# Nanobody designs against a Lachnospiraceae response regulatory domain-containing protein

The starting design is a 117-residue nanobody with no reliably predicted position on its target, a response regulatory domain-containing protein from Lachnospiraceae. Every structure and effect on binding here is a computed estimate, presumably sensible but never measured.

Target sequence: MNSDLSDSIAEKTVSCLLIDDRQDKNWLVEVLKLFLYEEKEIELGCLNNEIDAINLAFDLGFRLIEIKPSLTRLKGTTKMLDLRKIMSSKEDSLFPFFFINIDDGIIADQYCGELLIYKKEKFDLITDILKRNNVKFHY

Starting nanobody: EVQLVESGGGLVQPGRSLTLSCAASGFTVSNKFMGWYRQAPGKQRELVAAIFGGGINYADSVKGRFTISRDNAKNSIYLQMNSLRPEDTALYYCAAVVSTGVQRFYWGQGTQVTVSS

Predicted complex (target, then binder):
Amino acid sequence: MNSDLSDSIAEKTVSCLLIDDRQDKNWLVEVLKLFLYEEKEIELGCLNNEIDAINLAFDLGFRLIEIKPSLTRLKGTTKMLDLRKIMSSKEDSLFPFFFINIDDGIIADQYCGELLIYKKEKFDLITDILKRNNVKFHY
Amino acid sequence: EVQLVESGGGLVQPGRSLTLSCAASGFTVSNKFMGWYRQAPGKQRELVAAIFGGGINYADSVKGRFTISRDNAKNSIYLQMNSLRPEDTALYYCAAVVSTGVQRFYWGQGTQVTVSS
């Protein structure tokens, strides 16, 4: 992760899971749903050259807040994160963004293959989801 | 109609300088995101420099050599490029984010910068 991203993420880490096998997307939908029932702020990070991803974020209602050297940051709320639109992209990526940060909940970081979990009480639920979906991970 | 018109590109030798200009019309540049992107043949488009709000950001590869500036009175932005290198060769685009209902990127047609001995 470049310095723009690491500064934002490192301040709030409670628990970190490193995802070793990222071929299947179903586990991520289940994990993110654990956090979407509450109204929370969401930050999306997009690589600056991935204009289609940035435009998708705009279409979802997210607004530009900052452009860093490698990264465009956008802000919105949990109601704007339409998982069906996000997971419809198909390639080696889990979602079109670089990261999804649900405030006081979880960061899913596609670049490093990490889940950074701030809601400690959801940690066991998340690891159970990963195990049930045969996702290899480590601490 | 939102328009961005770049100028100032050309062929220069390594180590020399160029200034790119971008004139905007159809919106005011004040407080808007404005930026310079570049695309070399066979490569992805990349951010070079940007102004948004009170902040200025540069790609690591140009930091210390390039300077972005905004002139609200002329409704324009500029890119001063010093100590140019062959790897700076690219088509340079001016970009803005403007809301006409939703936010969208708007792009100029680009100005070519070629750094070659």

Numbering is sequential along each chain and follows no antibody scheme. All changes are in the binder, and each design is made from and compared with the reference, the best design so far.

1. The changes are N to S at position 57 in CDR2 and R to M at position 104 in CDR3, neither with assignable contacts. The predicted effect is negative. The binder still has no settled placement, so contacts cannot explain the result.

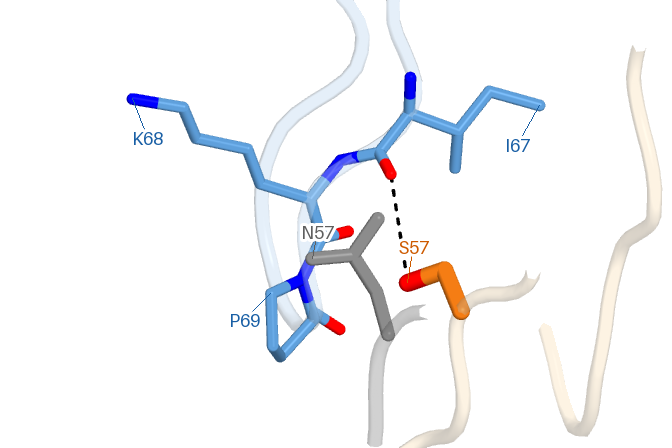
N to S at position 57 near target I67, K68 and P69, with the old side chain gray, the new one orange and target residues blue. The close-ups each come from a single predicted structure, whose polar contacts are dashed; the discussion ignores those that don't recur across predictions.

2. V to I at position 29 in CDR1 accompanies Q to E at position 103 in CDR3, again without established contacts. This design outperforms the start in silico and becomes the reference. A defined pose appears, with E103 lying against target F58 and R63 and hydrogen bonding to the target L64 backbone, while I29 makes no consistent contact. An acid may suit the positive R63, although neither change is tested alone.

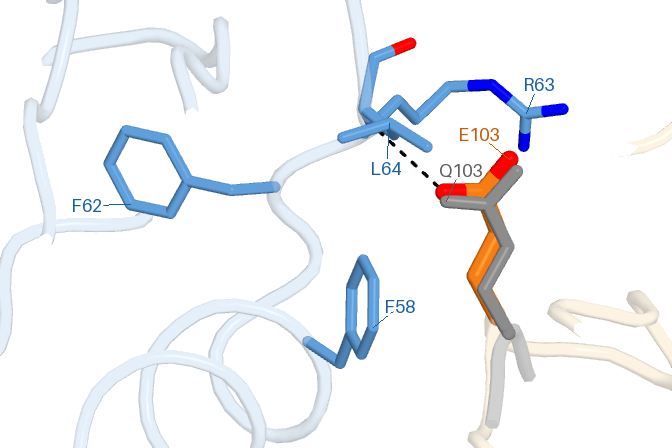
Q to E at position 103, with target F58, F62, R63 and L64.

3. CDR2 takes F to E at position 52 and Y to W at position 58. Binder F52 rests on target L64, I65 and E66, whereas binder Y58 has no regular partner. The predicted effect is strongly negative, and the placement becomes uncertain. A carboxylate plausibly fits poorly beside two hydrophobic residues and another acid, though the tryptophan may contribute.

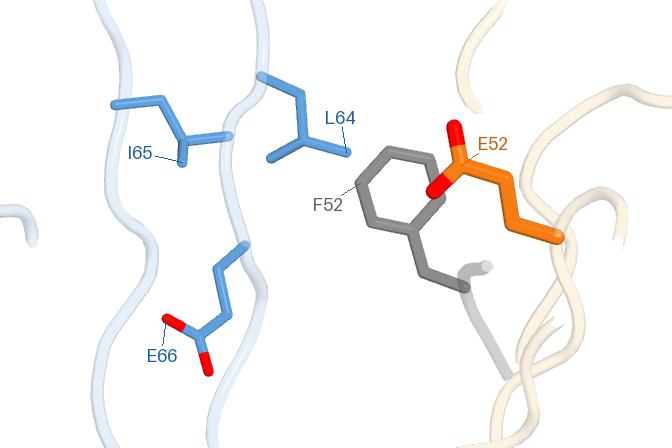
F to E at position 52, with target L64, I65 and E66.

4. E to Q at position 103 joins F to M at position 105. E103 contacts target F58, R63 and L64, and F105 leans on target I54 and F58. The design underperforms in silico. Its pose is unresolved, as in the earlier designs with Q103, which suggests the charge matters, but losing the ring could also be responsible.

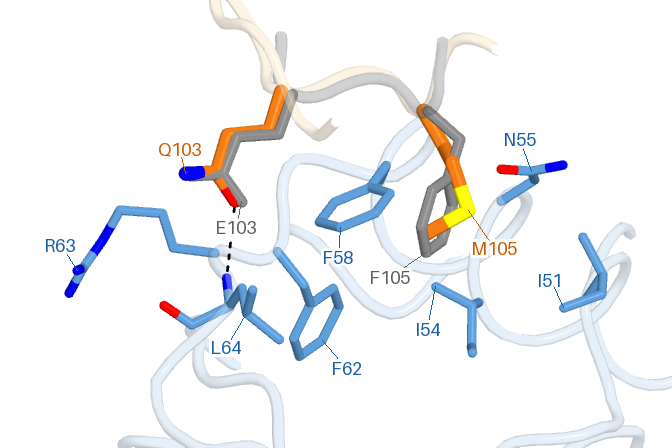
E to Q at position 103 and F to M at position 105, with target I54, F58, R63 and L64.

5. CDR3 takes V to R at position 102 and F to L at position 105. V102 grazes target F58, while F105 sits against target I54 and F58. The predicted effect is strongly positive, and both changes carry forward. R102 meets target D59 and hydrogen bonds to its backbone. L105 only brushes target I51, N55 and F58, and framework R45 now reaches target I51. Arginine may suit the acidic site, and the smaller leucine may let the framework settle against the helix.

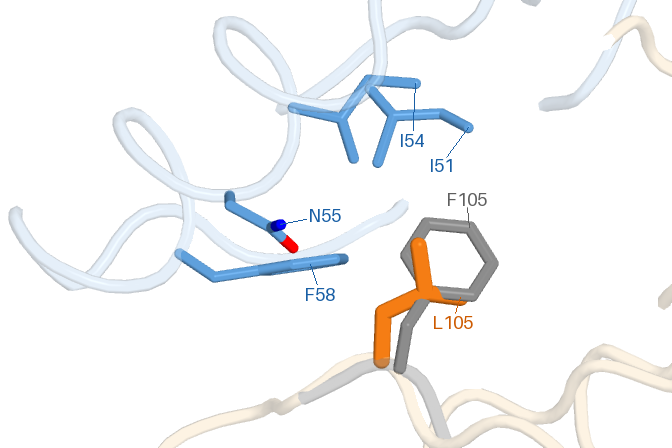
F to L at position 105, with target I51, I54, N55 and F58.

6. F to Y at position 33 in CDR1 comes with G to T at position 55 in CDR2. F33 covers target L64 and I67, and G55 has no lasting contact. In silico, the pair outperforms the reference and replaces it. Y33 keeps the ring's contacts, T55 meets target I67, and binder N57 shifts its hydrogen bond from the backbone of target I67 to that of K68. Fuller coverage of this strand may explain the gain.

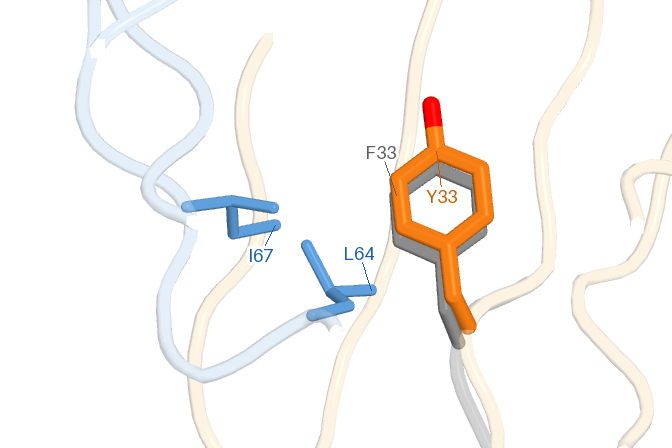
F to Y at position 33, with target L64 and I67.

7. Y to F at position 33 is paired with R to Y at position 102. Y33 touches target L64 and I67, and R102 bonds to the target D59 backbone. The design underperforms by a wide margin in silico. F33 retains both contacts, but Y102 finds no stable partner, T55 leaves target I67, and the N57 bond returns from target K68 to I67. Losses at both the helix and the strand probably contribute.

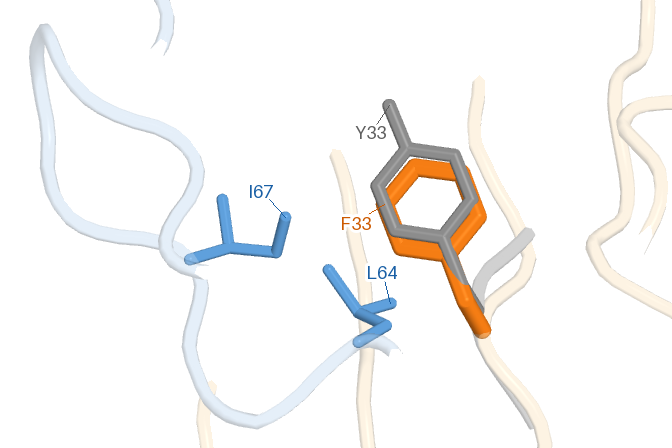
Y to F at position 33, with target L64 and I67.

8. The changes are A to I at position 50 and I to W at position 51, two CDR2 residues that skim target I67. Their predicted effect is negative. I50 presses against target N48 and I67, while W51 stays marginal. Binder N57 trades its packing against target I67 and K68 for P69, suggesting that the added bulk displaces the loop.

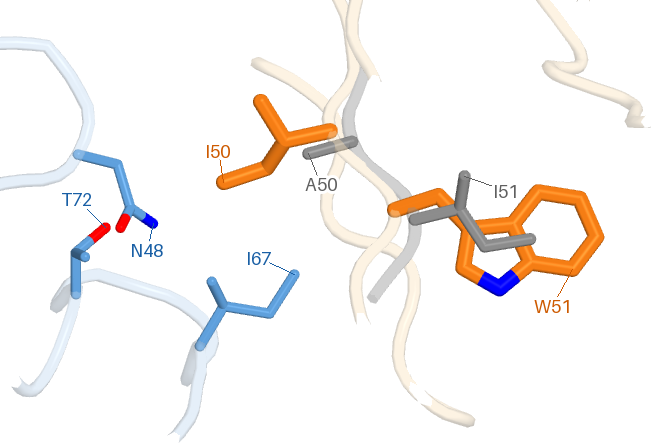
A to I at position 50 and I to W at position 51, with target N48, I67 and T72.

9. T to A at position 55 accompanies N to Q at position 57. Both old residues touch target I67, and N57 also meets target K68 and bonds to its backbone. This design underperforms in silico. Both replacements still reach I67, and Q57 keeps the backbone bond and adds one to target N48, but loses the packing against K68. The contacts do not clearly explain the decline.

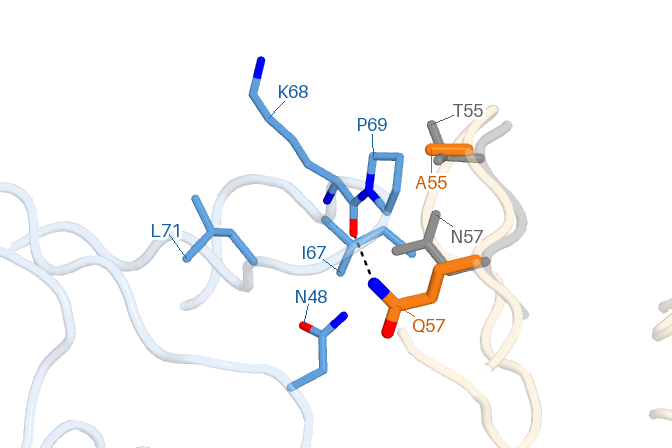
T to A at position 55 and N to Q at position 57, with target N48, I67 and K68.

10. F to S at position 52 joins N to F at position 57. F52 spans target L64 through I67, and N57 engages target I67 and K68. The predicted effect is large and negative, with no dependable pose remaining. Serine offers little hydrophobic surface and a phenylalanine side chain cannot replace the hydrogen bond, so either could loosen the hold on the strand.

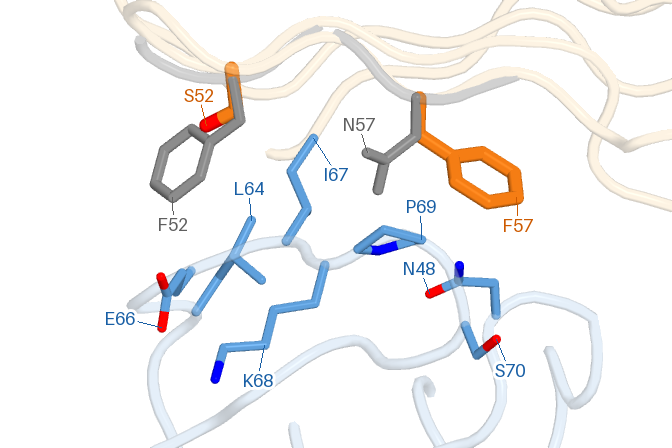
F to S at position 52 and N to F at position 57, overlaid on the reference pose with target L64, E66, I67 and K68.

11. CDR2 takes T to I at position 55 and N to Y at position 57. Both old residues lie against target I67, with N57 also bonded to target K68. In silico, the design underperforms badly. I55 makes only glancing contact with I67, while Y57 covers target I67 and P69 and bonds to the P69 backbone instead. The larger residues may push the loop out of register.

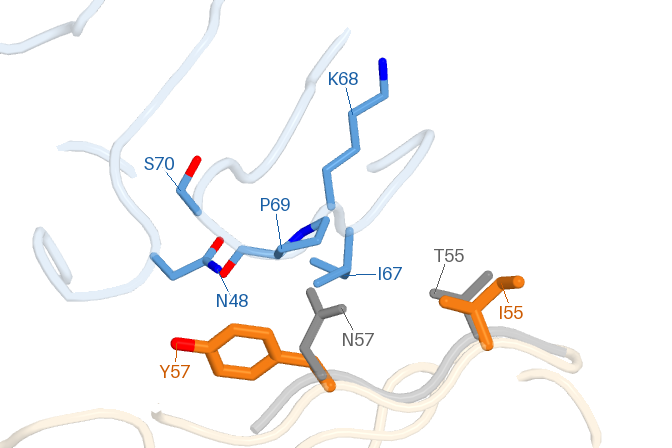
T to I at position 55 and N to Y at position 57, with target I67, K68 and P69.

12. I to F at position 51 comes with R to P at position 104. The old residues lightly touch target I67 and F58, respectively. A strongly negative predicted effect follows, and the binder loses its defined placement. With so little direct contact at stake, loop shape is a likely cause, since proline restricts the backbone and phenylalanine needs more room.

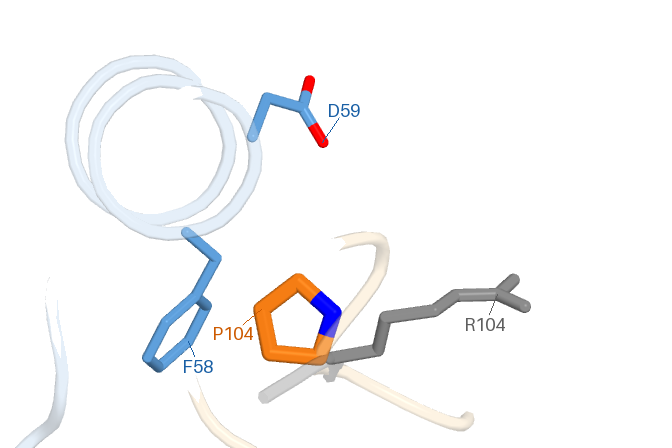
R to P at position 104, overlaid on the reference pose with target F58 and D59.

13. A to I at position 50 is combined with L to V at position 105. A50 grazes target I67, and L105 brushes target I51, N55 and F58. The design greatly underperforms in silico and has no clear pose. Because design 8 keeps a pose with I50, suspicion falls on the shorter, beta-branched valine or on the combination.

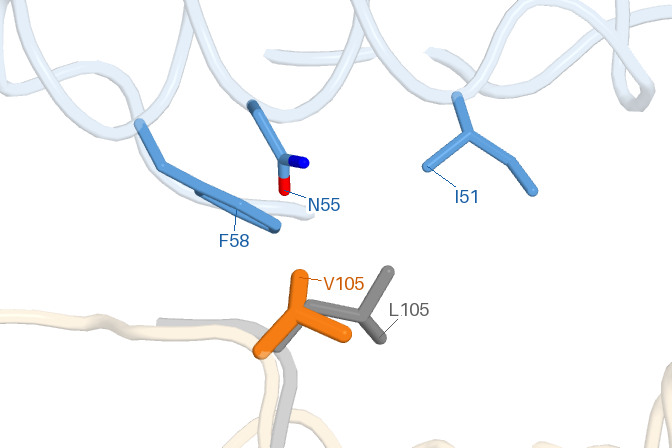
L to V at position 105, overlaid on the reference pose with target I51, N55 and F58.

14. The changes are N to D at position 57 and V to I at position 97. N57 engages target I67 and K68, and V97 in CDR3 abuts target F58. The predicted effect is sharply negative, leaving the placement undetermined. Aspartate lacks the amide's hydrogen bond donor, and isoleucine may crowd F58; either could account for the result.

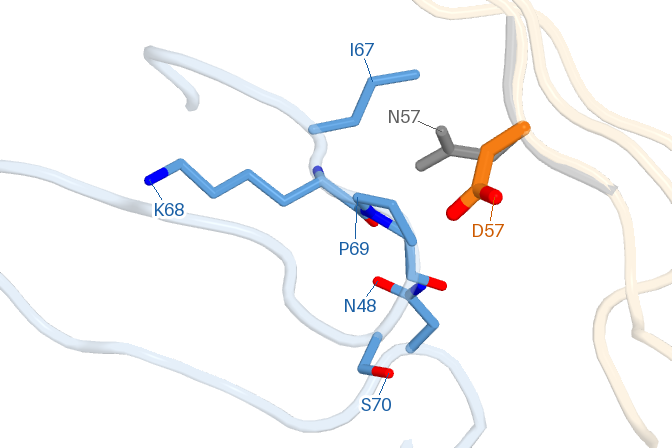
N to D at position 57, overlaid on the reference pose with target I67, K68 and P69.

15. R to F at position 102 joins L to D at position 105. R102 bonds to target D59, and L105 skims target I51, N55 and F58. This pair underperforms heavily in silico. The binder adopts a different pose, with F102 against target F99 and I107, and D105 touching target K68 and hydrogen bonding to S70. Removing the arginine and placing an acid by a hydrophobic patch probably disfavors the earlier arrangement.

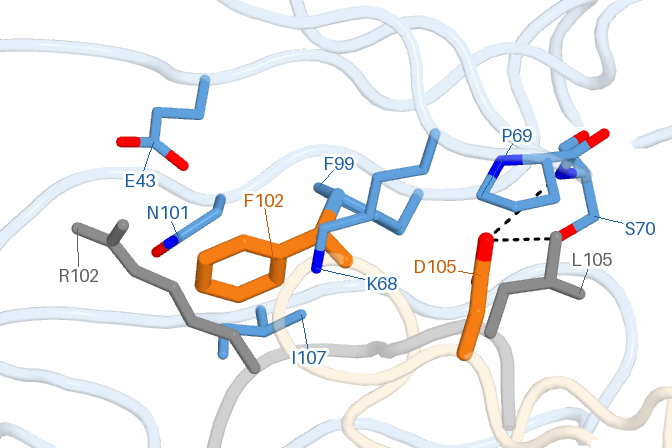
R to F at position 102 and L to D at position 105, with the old binder overlaid on the new pose beside target K68, S70, F99 and I107.

16. CDR3 takes E to G at position 103 and L to A at position 105. E103 contacts target F58, R63 and L64, while L105 lightly meets the target helix. The predicted effect is strongly negative, and no definite pose emerges. Trimming both side chains likely uncovers F58, and glycine may also make the loop too flexible.

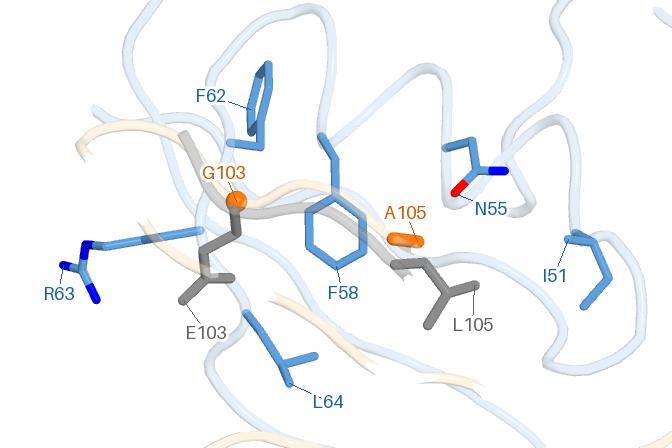
E to G at position 103 and L to A at position 105, with target I51, F58, R63 and L64.

17. T to A at position 55 accompanies R to E at position 104. T55 rests on target I67, and R104 just reaches target F58. In silico, the design underperforms by a large margin. A55 and E104 make those same contacts, so packing offers no explanation. Since A55 also appears in the milder decline of design 9, the charge reversal is suspect, perhaps through repulsion from target D59.

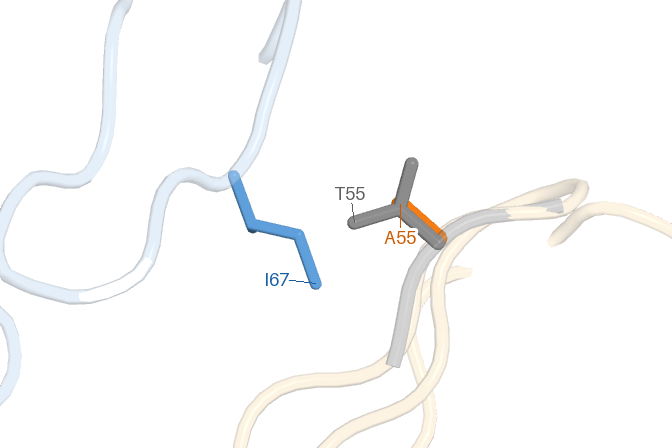
T to A at position 55, with target I67.

Design 6 is the best overall and far outperforms the start in silico, with a moderately confident predicted interface. It differs from the start by carrying I29, Y33, T55, R102, E103 and L105.

Final nanobody: EVQLVESGGGLVQPGRSLTLSCAASGFTISNKYMGWYRQAPGKQRELVAAIFGGTINYADSVKGRFTISRDNAKNSIYLQMNSLRPEDTALYYCAAVVSTGRERLYWGQGTQVTVSS

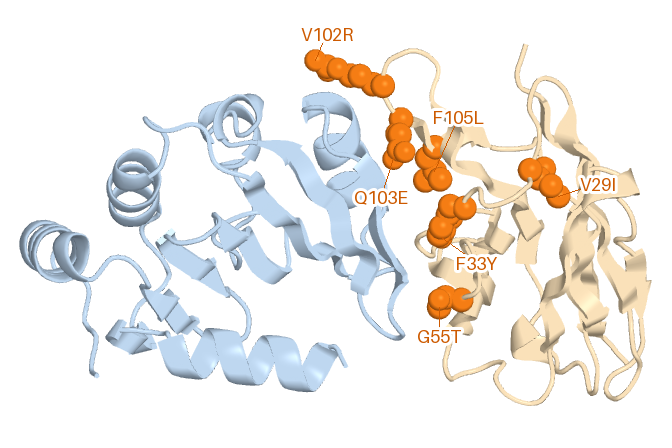
The final complex, with the target pale blue, the binder pale orange and side chains that differ from the start as orange spheres.

The predictions favor a binder that covers both a strand and a helix on this target. Along the strand from target L64 to K68, they favor aromatic rings at binder positions 33 and 52, threonine at 55 against target I67, and a short amide at 57 bonding to the target K68 backbone.

At the helix, they favor a compact hydrophobic residue at binder position 97 against target F58, leucine at 105, and arginine at 102 reaching the target D59 backbone. Glutamate at 103 links the two surfaces through target F58, R63 and L64. The framework also takes part: binder Y37, R45 and W107 surround target I51, while binder L47 touches target N48 and makes a backbone hydrogen bond to N49.

Because the changes come in pairs, preferences at single positions remain inferences. Within that limit, the predictions favor keeping R104 and avoiding extra bulk at binder positions 50, 51 and 57, acids at 52, 57, 104 and 105, aromatic rings at 102, and shortened side chains at 52, 103 and 105.